The target was a HEAT repeat domain-containing protein from a Gammaproteobacteria bacterium.

Target sequence: MNREEMFMQLMAVARETPETRRQLVTILSQEAFHRQSLLGTLLEDLRMRGAPVEFIECIGFLRDDDTAARALELLRG

Starting antibody Fv, numbered sequentially along each chain: VH: QVQLQQSGAELMKPGASVKISCKATGYSLSVGSIAWVKQRPGHGLEWIGEIRQLLDLINYNEKFKGKATFTADTSSNTAYMQLSSLTSEDSAVYYCARKHDYYHTLDYWGQGTTLTVSS VL: DIQMTQTTSSLSASLGDRVTISCRASQDISNYLNWYQQKPDGTVKLLIYYTDKLRSGVPSRFSGSGSGTDYSLTISNLEQEDIATYFCQQDLRLPLTFGGGTKLEIK

Here is the predicted structure of the unmutated complex.
Amino acid sequence: MNREEMFMQLMAVARETPETRRQLVTILSQEAFHRQSLLGTLLEDLRMRGAPVEFIECIGFLRDDDTAARALELLRG
Amino acid sequence: QVQLQQSGAELMKPGASVKISCKATGYSLSVGSIAWVKQRPGHGLEWIGEIRQLLDLINYNEKFKGKATFTADTSSNTAYMQLSSLTSEDSAVYYCARKHDYYHTLDYWGQGTTLTVSS
Amino acid sequence: DIQMTQTTSSLSASLGDRVTISCRASQDISNYLNWYQQKPDGTVKLLIYYTDKLRSGVPSRFSGSGSGTDYSLTISNLEQEDIATYFCQQDLRLPLTFGGGTKLEIK
């Protein structure tokens, strides 16, 4: 599965999961420095819970500013 | 310079509840997280759990579910841990600690709060 | 849960000595291993994270090593201020777990 397919799958899962959607919107609404720190916390929590590597990788795409902006638009709309 | 100031020692009776506070300076709880640790002689250090209020992310060690409850007040920049239905097993020193923003380690610790539960 | 074992609960050494404190995990923890120092007054400080990364401000006489299930903290040229109890801790998986501690005393 390529990066674009993984990203769109993440967006679909997040839109169907209210708590995940809210967490991501909260993180993605922050200025870049705080966004990076909050994403780091979420990624660490997922790692420590043993989440699938592909899911962790997908969340990690949101460190990129353009990807983050796109995700925020999709999750609010 | 991060500092975590905990509330003072508590002497409690079995069955009561207690709330230990952890006031942060130099570190904002609006975007940060606090962990809680129990220390009893013979049992070493036990991670109770952690809270990051902004994300509603609260992790409890299964051993402490139903015993410990975490909250945070971002307006006063203070984290709280409530311990319910106290027993002598709850007598310990309790620490709060911040998780480092980048490495997520427990890099600054409060001074500890001694709880004594006696009949 | 990942169990962390420090088989030596108490260690006596002389000033200037080199001491090594051991820590073993019940399974591979992929270097997700931290070391904490607790002074006699109860003050706790992070010394080393991710096996061998020295926290800023910690004296270079402290070093960490290891991999897999076996990890060590080494203090070279032991000083009076190093009297403390040392704890290892894993952060690979929840719940986070600590070793039982090694109390370092001066002869």

All structures and outcomes were computed rather than measured, with each design judged at its predicted interface.

The first trial combined VH R52H with VL Y32T and L94D. The starting Fv could not be placed reliably on the target, so the original residues had no assignable contacts. As a result of these replacements, predicted affinity was lost. The variant's placement was also uncertain, leaving the loss unexplained.

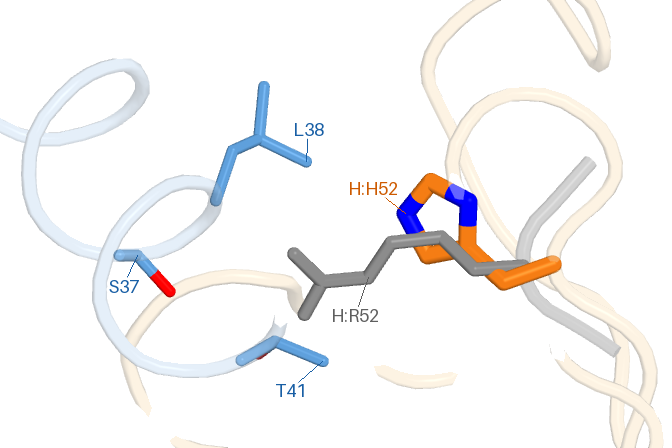
VH R52H is shown with the old side chain in gray, the new one in orange, and target Ser37, Leu38 and Thr41 in blue. Here and below, any dashes link polar atoms that lie close in one sampled model; the text counts only contacts that most of the models share.

Trial 2 shortened a CDR-H2 leucine, its partners unknown, through VH L55A. Compared with the parent sequence (the best design so far), this was predicted to reduce affinity. No dependable complex emerged, although the loss of nonpolar surface was a possible cause.

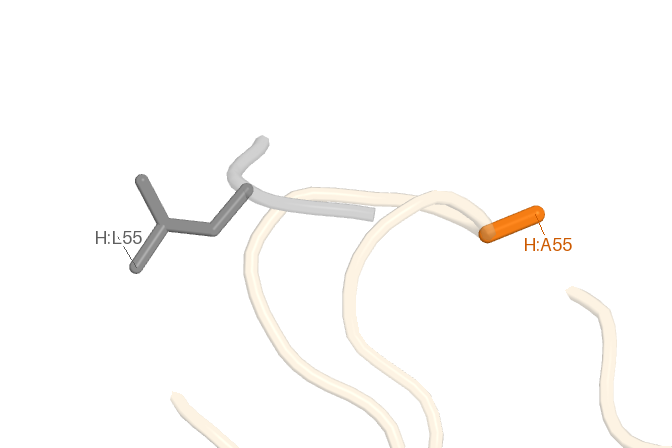
VH L55A is shown with no target residue close enough to be drawn.

Trial 3 introduced VH D56S and L57F with VL L94R, again at positions without defined contacts. Given these replacements, binding was expected to diminish. The binding mode remained unresolved, and the three effects could not be separated.

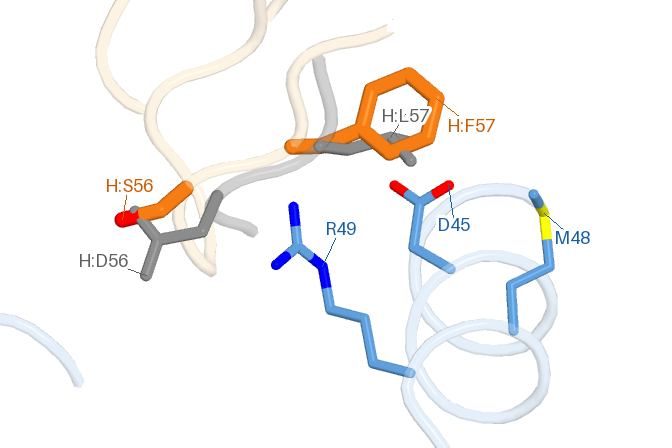
VH L57F and D56S are shown with target Asp45, Met48 and Arg49.

In trial 4, VL R93M exchanged a CDR-L3 arginine of undetermined role for a flexible, uncharged side chain. Computed affinity turned out lower. There was no trustworthy geometry to show why.

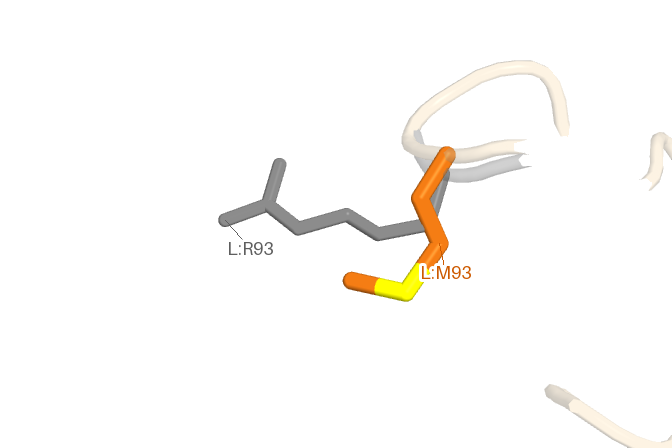
VL R93M is shown without any nearby target residue.

Trial 5 replaced the same arginine with an aromatic residue, VL R93Y. This variant was predicted to bind less strongly than the parent sequence, which was still the starting Fv. Its placement was unreliable too. Both replacements at this position removed a positive charge, but no contact linked that charge to the target.

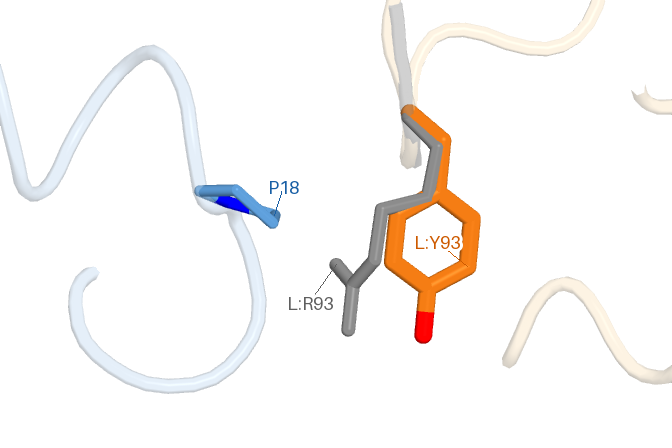
VL R93Y is shown with target Pro18.

Trial 6 altered three loops through VH S30E, VH D101P and VL L92R, none of whose original residues had established partners. The combination raised predicted affinity greatly and became the parent sequence. The Fv now adopted a defined position on a largely helical surface. VH Pro101 grazed target Ser37, VL Arg92 grazed target Arg47 and Met48, and VH Glu30 made no persistent contact. Such light contacts did not account for the gain. Proline may have restricted CDR-H3 to a suitable shape, but no replacement was tested alone.

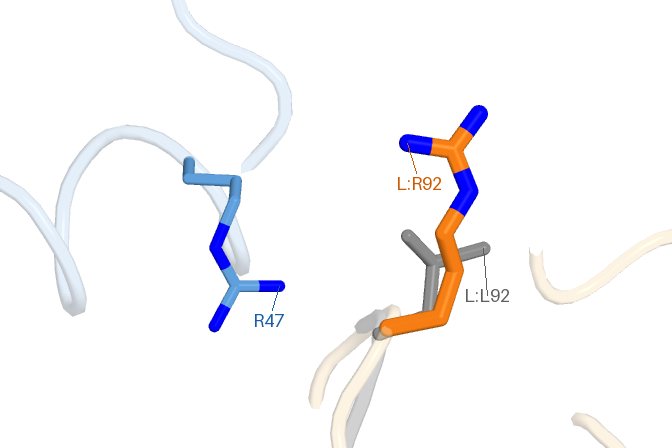
VL L92R is shown with target Arg47.

Trial 7 changed CDR-L3 through VL D91I, R92D and R93Q. VL Asp91 had lain near the like-charged target Glu44 and used its backbone to hydrogen-bond to target Arg47. VL Arg92 had brushed target Arg47 and Met48, and VL Arg93 had bonded to the backbone of that same arginine. As a result of the replacements, much predicted affinity was lost, and they were discarded. The complex was no longer well defined. Changing three adjacent charged residues may have disturbed the loop shape that presented these bonds.

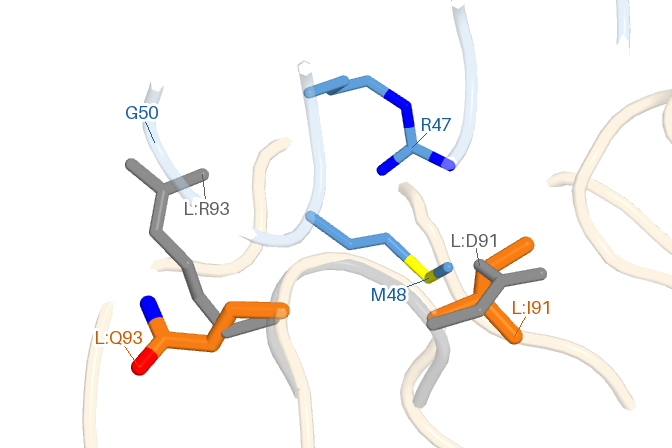
VL D91I and R93Q are shown with target Arg47, Met48 and Gly50.

Trial 8 made VL N31K at a CDR-L1 asparagine with no lasting target contact. The replacement was predicted to roughly preserve affinity and was not retained. The lysine also found no partner, which probably explained the indifference, although VH Val31 newly rested against target Phe33.

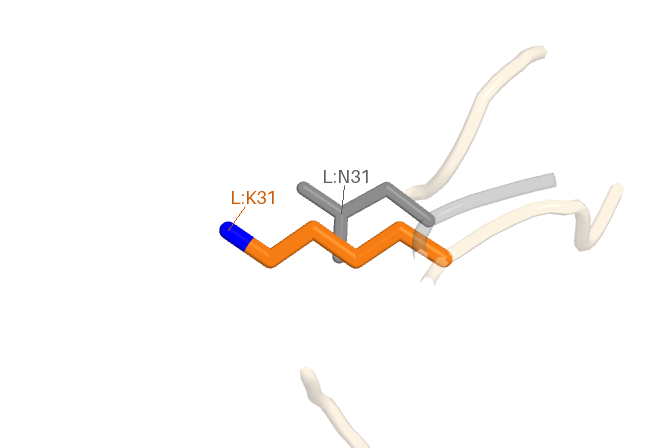
VL N31K is shown with no target residue in drawing range.

Trial 9 combined VH S33Y and L54I with VL L96P. VH Ser33 had lightly touched target Thr41, VH Leu54 had packed against target Leu38, and VL Leu96 had skimmed target Met48. Given these changes, diminished binding was expected, and the parent sequence was kept. Each new residue packed against its predecessor's partner. Elsewhere, VH Glu50 approached the like-charged target Asp45, VH Val31 lost a backbone hydrogen bond to target Ser37, and VH Lys99 lost a salt bridge to target Glu44. The new side chains may have shifted the interface, but these contacts did not establish the cause.

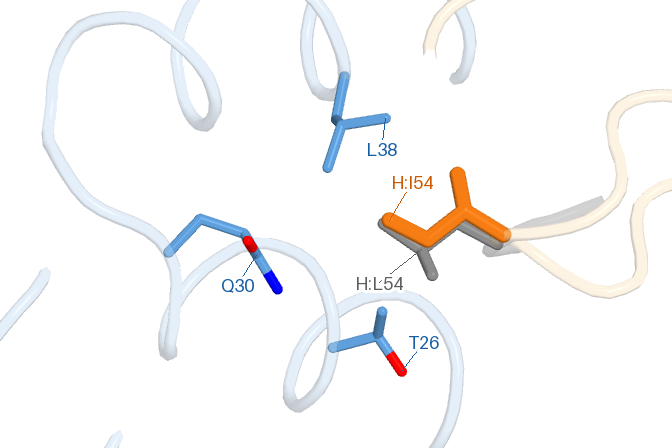
VH L54I is shown with target Thr26, Gln30 and Leu38.

Trial 10 placed VH P101Q, Y102M and H104Q in CDR-H3. VH Pro101 and Tyr102 had only grazed target Ser37 and Phe33, respectively, whereas VH His104 had lain against target Gly40 and Glu44 and hydrogen-bonded to the glycine's backbone. Computed affinity turned out far lower, and the set was dropped. The variant had no reliable placement. Loss of the histidine's contacts or of the proline's rigidity could have been responsible.

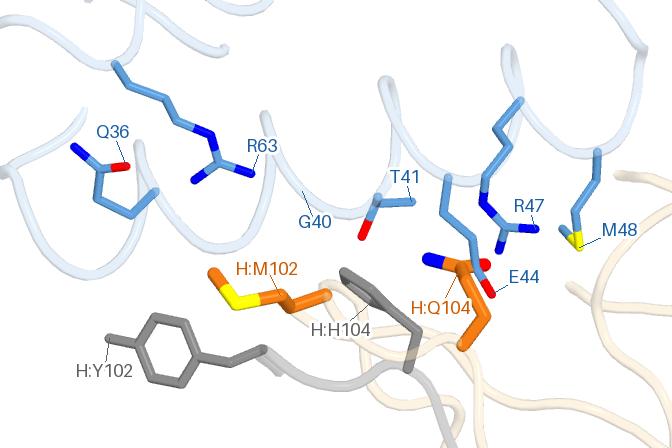
VH H104Q and Y102M are shown with target residues including Gly40, Thr41 and Glu44.

Trial 11 comprised VH L55W, VH P101A and VL L96F. VH Leu55 had nestled against target Ile27, Leu38 and Thr41, while VH Pro101 and VL Leu96 had marginal contacts with target Ser37 and Met48, respectively. The variant was predicted to bind much less strongly than the parent sequence and was set aside. The defined binding mode again disappeared. The larger rings may have crowded the interface, although this trial also shared the loss of proline with trial 10.

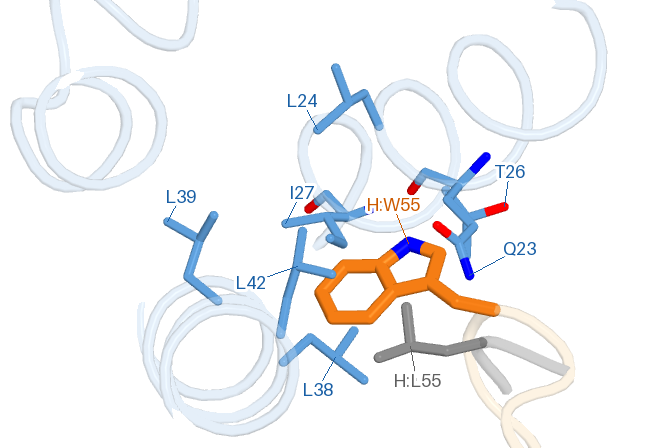
VH L55W is shown with target residues including Gln23, Ile27, Leu38 and Leu42.

Trial 12 tested VH R52H alone. The arginine had hydrogen-bonded to target Ser37 and Thr41 and packed against Leu38 and Thr41. The replacement raised predicted affinity and was carried forward. Histidine kept only the Thr41 packing, but VH Leu54 now reached target Thr26, and the VL Arg92 backbone bonded to target Arg47. The compact ring may have let the loops settle more favorably. The changes at VH Val31, Glu50 and Lys99 seen in trial 9 recurred, so they were unlikely to explain that loss by themselves. VH R52H had also appeared in trial 1, suggesting that its value depended on the accompanying sequence.

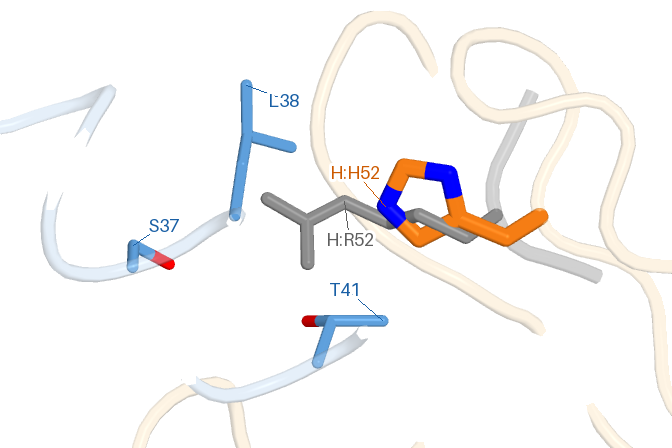
VH R52H is shown with target Ser37, Leu38 and Thr41.

Trial 13 made two conservative CDR-H2 replacements, VH D56E and L57I. The aspartate had just reached target Gln23, and the leucine had rested on target Asp45. As a result of the pair, predicted affinity was gained, and both entered the parent sequence. VH Glu56 formed a salt bridge with target Arg22, while VH Ile57 maintained the Asp45 contact. Glutamate's longer reach was the likeliest reason, though its effect was not isolated.

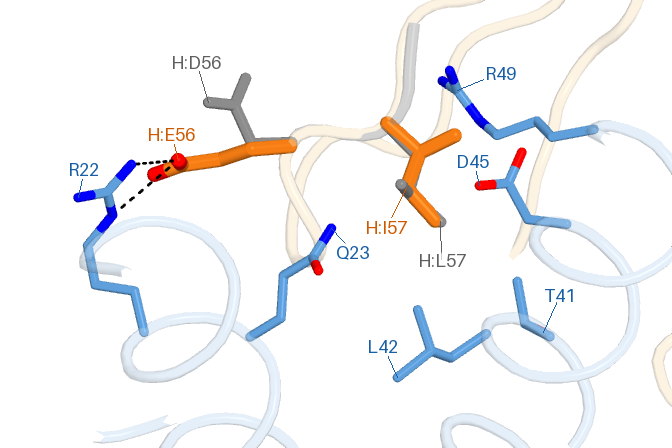
VH L57I and D56E are shown with target residues including Arg22, Gln23 and Asp45.

Trial 14 joined VH S33T and Y102E with VL D91Q. VH Ser33 had no stable contact at this stage, VH Tyr102 had brushed target Phe33, and the VL Asp91 backbone had bonded to target Arg47. Compared with the parent sequence, the set was predicted to enhance affinity, and all three were adopted. VL Gln91 preserved the backbone bond and added a hydrogen bond to target Glu44. VH Thr33 lightly touched target Thr41, and VH Glu102 had no consistent partner. A neutral hydrogen-bond donor plausibly suited target Glu44 better than another carboxylate did, but the VH replacements may also have contributed.

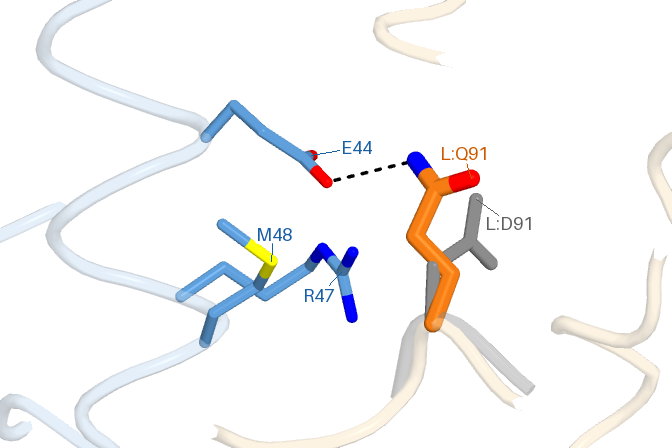
VL D91Q is shown with target Glu44, Arg47 and Met48.

Trial 15 replaced three leucines through VH L54M, VH L55Y and VL L94Y. VH Leu54 had contacted target Thr26 and Leu38. VH Leu55 had covered target Ile27, Leu38 and Thr41, with a backbone bond to Gln23, and VL Leu94 had held target Met48 through packing and a bond between backbones. Modelled affinity turned out lower, leaving the parent sequence in place. VH Tyr55 bonded to the backbones of target Leu38 and Leu42, and VL Tyr94 bonded to target Asp45. However, the Thr26 and Gln23 contacts disappeared, as did the VL Arg92 backbone bond to target Arg47. The added hydrogen bonds may not have repaid the cost of accommodating larger, more polar side chains.

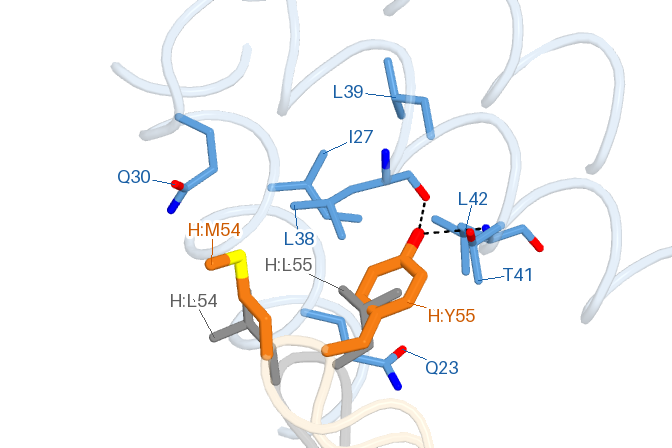
VH L55Y and L54M are shown with target residues including Ile27, Leu38, Thr41 and Leu42.

Trial 16 introduced VH T105A, VH D107E and VL R55N at positions lacking persistent target contacts. The variant was predicted to bind about as strongly as the parent sequence and was not kept. The new residues likewise stayed off the target, the probable reason for the neutral result. The salt bridge between VH Lys99 and target Glu44 returned, but VH Glu50 also approached that glutamate, perhaps offsetting it.

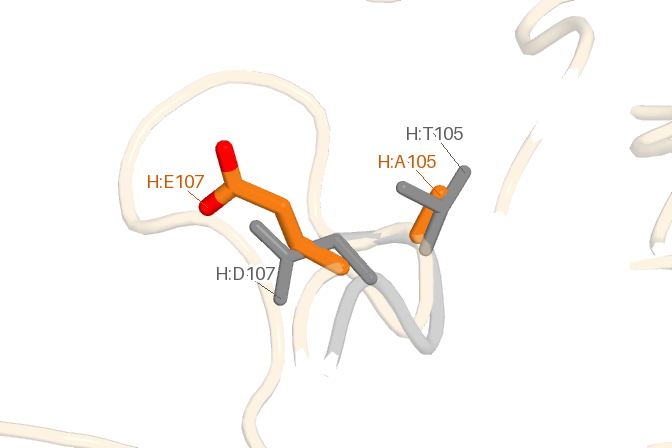
VH T105A and D107E are shown with no target residue near enough to be drawn.

Trial 17 made VL R93L. The arginine had hydrogen-bonded to the backbone of target Arg47 while lying near its positive charge. The replacement left predicted affinity essentially unchanged and was not adopted. Leucine only grazed target Arg47, Met48 and Gly50, so relief of repulsion may have balanced the lost bond. The losses at this position in trials 4 and 5 had arisen in a different sequence with no defined binding mode.

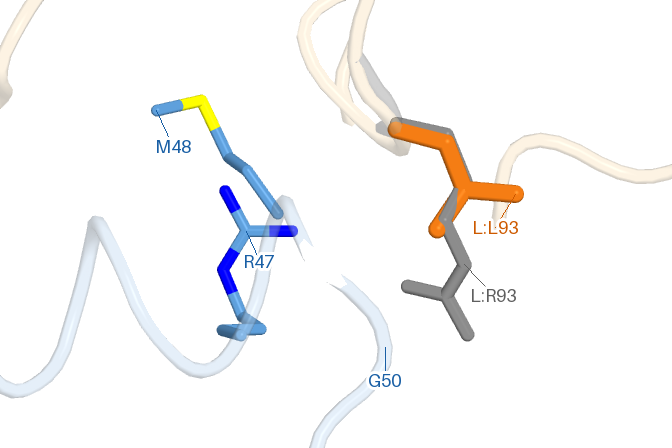
VL R93L is shown with target Arg47, Met48 and Gly50.

The best design overall came from trial 14 and carried VH S30E, S33T, R52H, D56E, L57I, D101P and Y102E with VL D91Q and L92R. Its interface was modelled with confidence, and its predicted binding was far better than that of the starting Fv.

Final sequence: VH: QVQLQQSGAELMKPGASVKISCKATGYSLEVGTIAWVKQRPGHGLEWIGEIHQLLEIINYNEKFKGKATFTADTSSNTAYMQLSSLTSEDSAVYYCARKHPEYHTLDYWGQGTTLTVSS VL: DIQMTQTTSSLSASLGDRVTISCRASQDISNYLNWYQQKPDGTVKLLIYYTDKLRSGVPSRFSGSGSGTDYSLTISNLEQEDIATYFCQQQRRLPLTFGGGTKLEIK

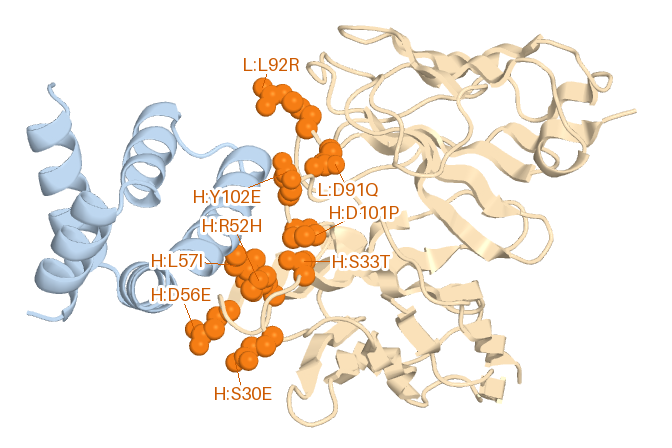
The final complex is shown with the target in pale blue, the binder in pale orange, and side chains that differ from the start as orange spheres.

The predictions favored a binder that held this target's helices mainly through CDR-H2 and CDR-L3. In VH, they favored leucines at 54 and 55 against the patch of target Thr26, Ile27, Leu38 and Thr41, a compact histidine at 52 on Thr41, and an acid at 56 long enough to reach target Arg22. VH Ile57 packed against target Asp45, VH Asn59 hydrogen-bonded to target Asp45 and Arg49, and VH His104 lay against target Glu44. In VL, the preferred arrangement had a neutral amide at 91 facing target Glu44, Tyr32 against target Arg47, Leu94 on target Met48, and backbone bonds from positions 91, 92 and 94 to those last two residues. VL position 93 tolerated leucine.

The predictions disfavored sets of replacements that put large aromatics at VH 55, removed VH Pro101 or His104, or rewrote VL 91 to 93 together, although none of these effects was traced to a single residue. Additional contacts alone did not ensure higher predicted affinity.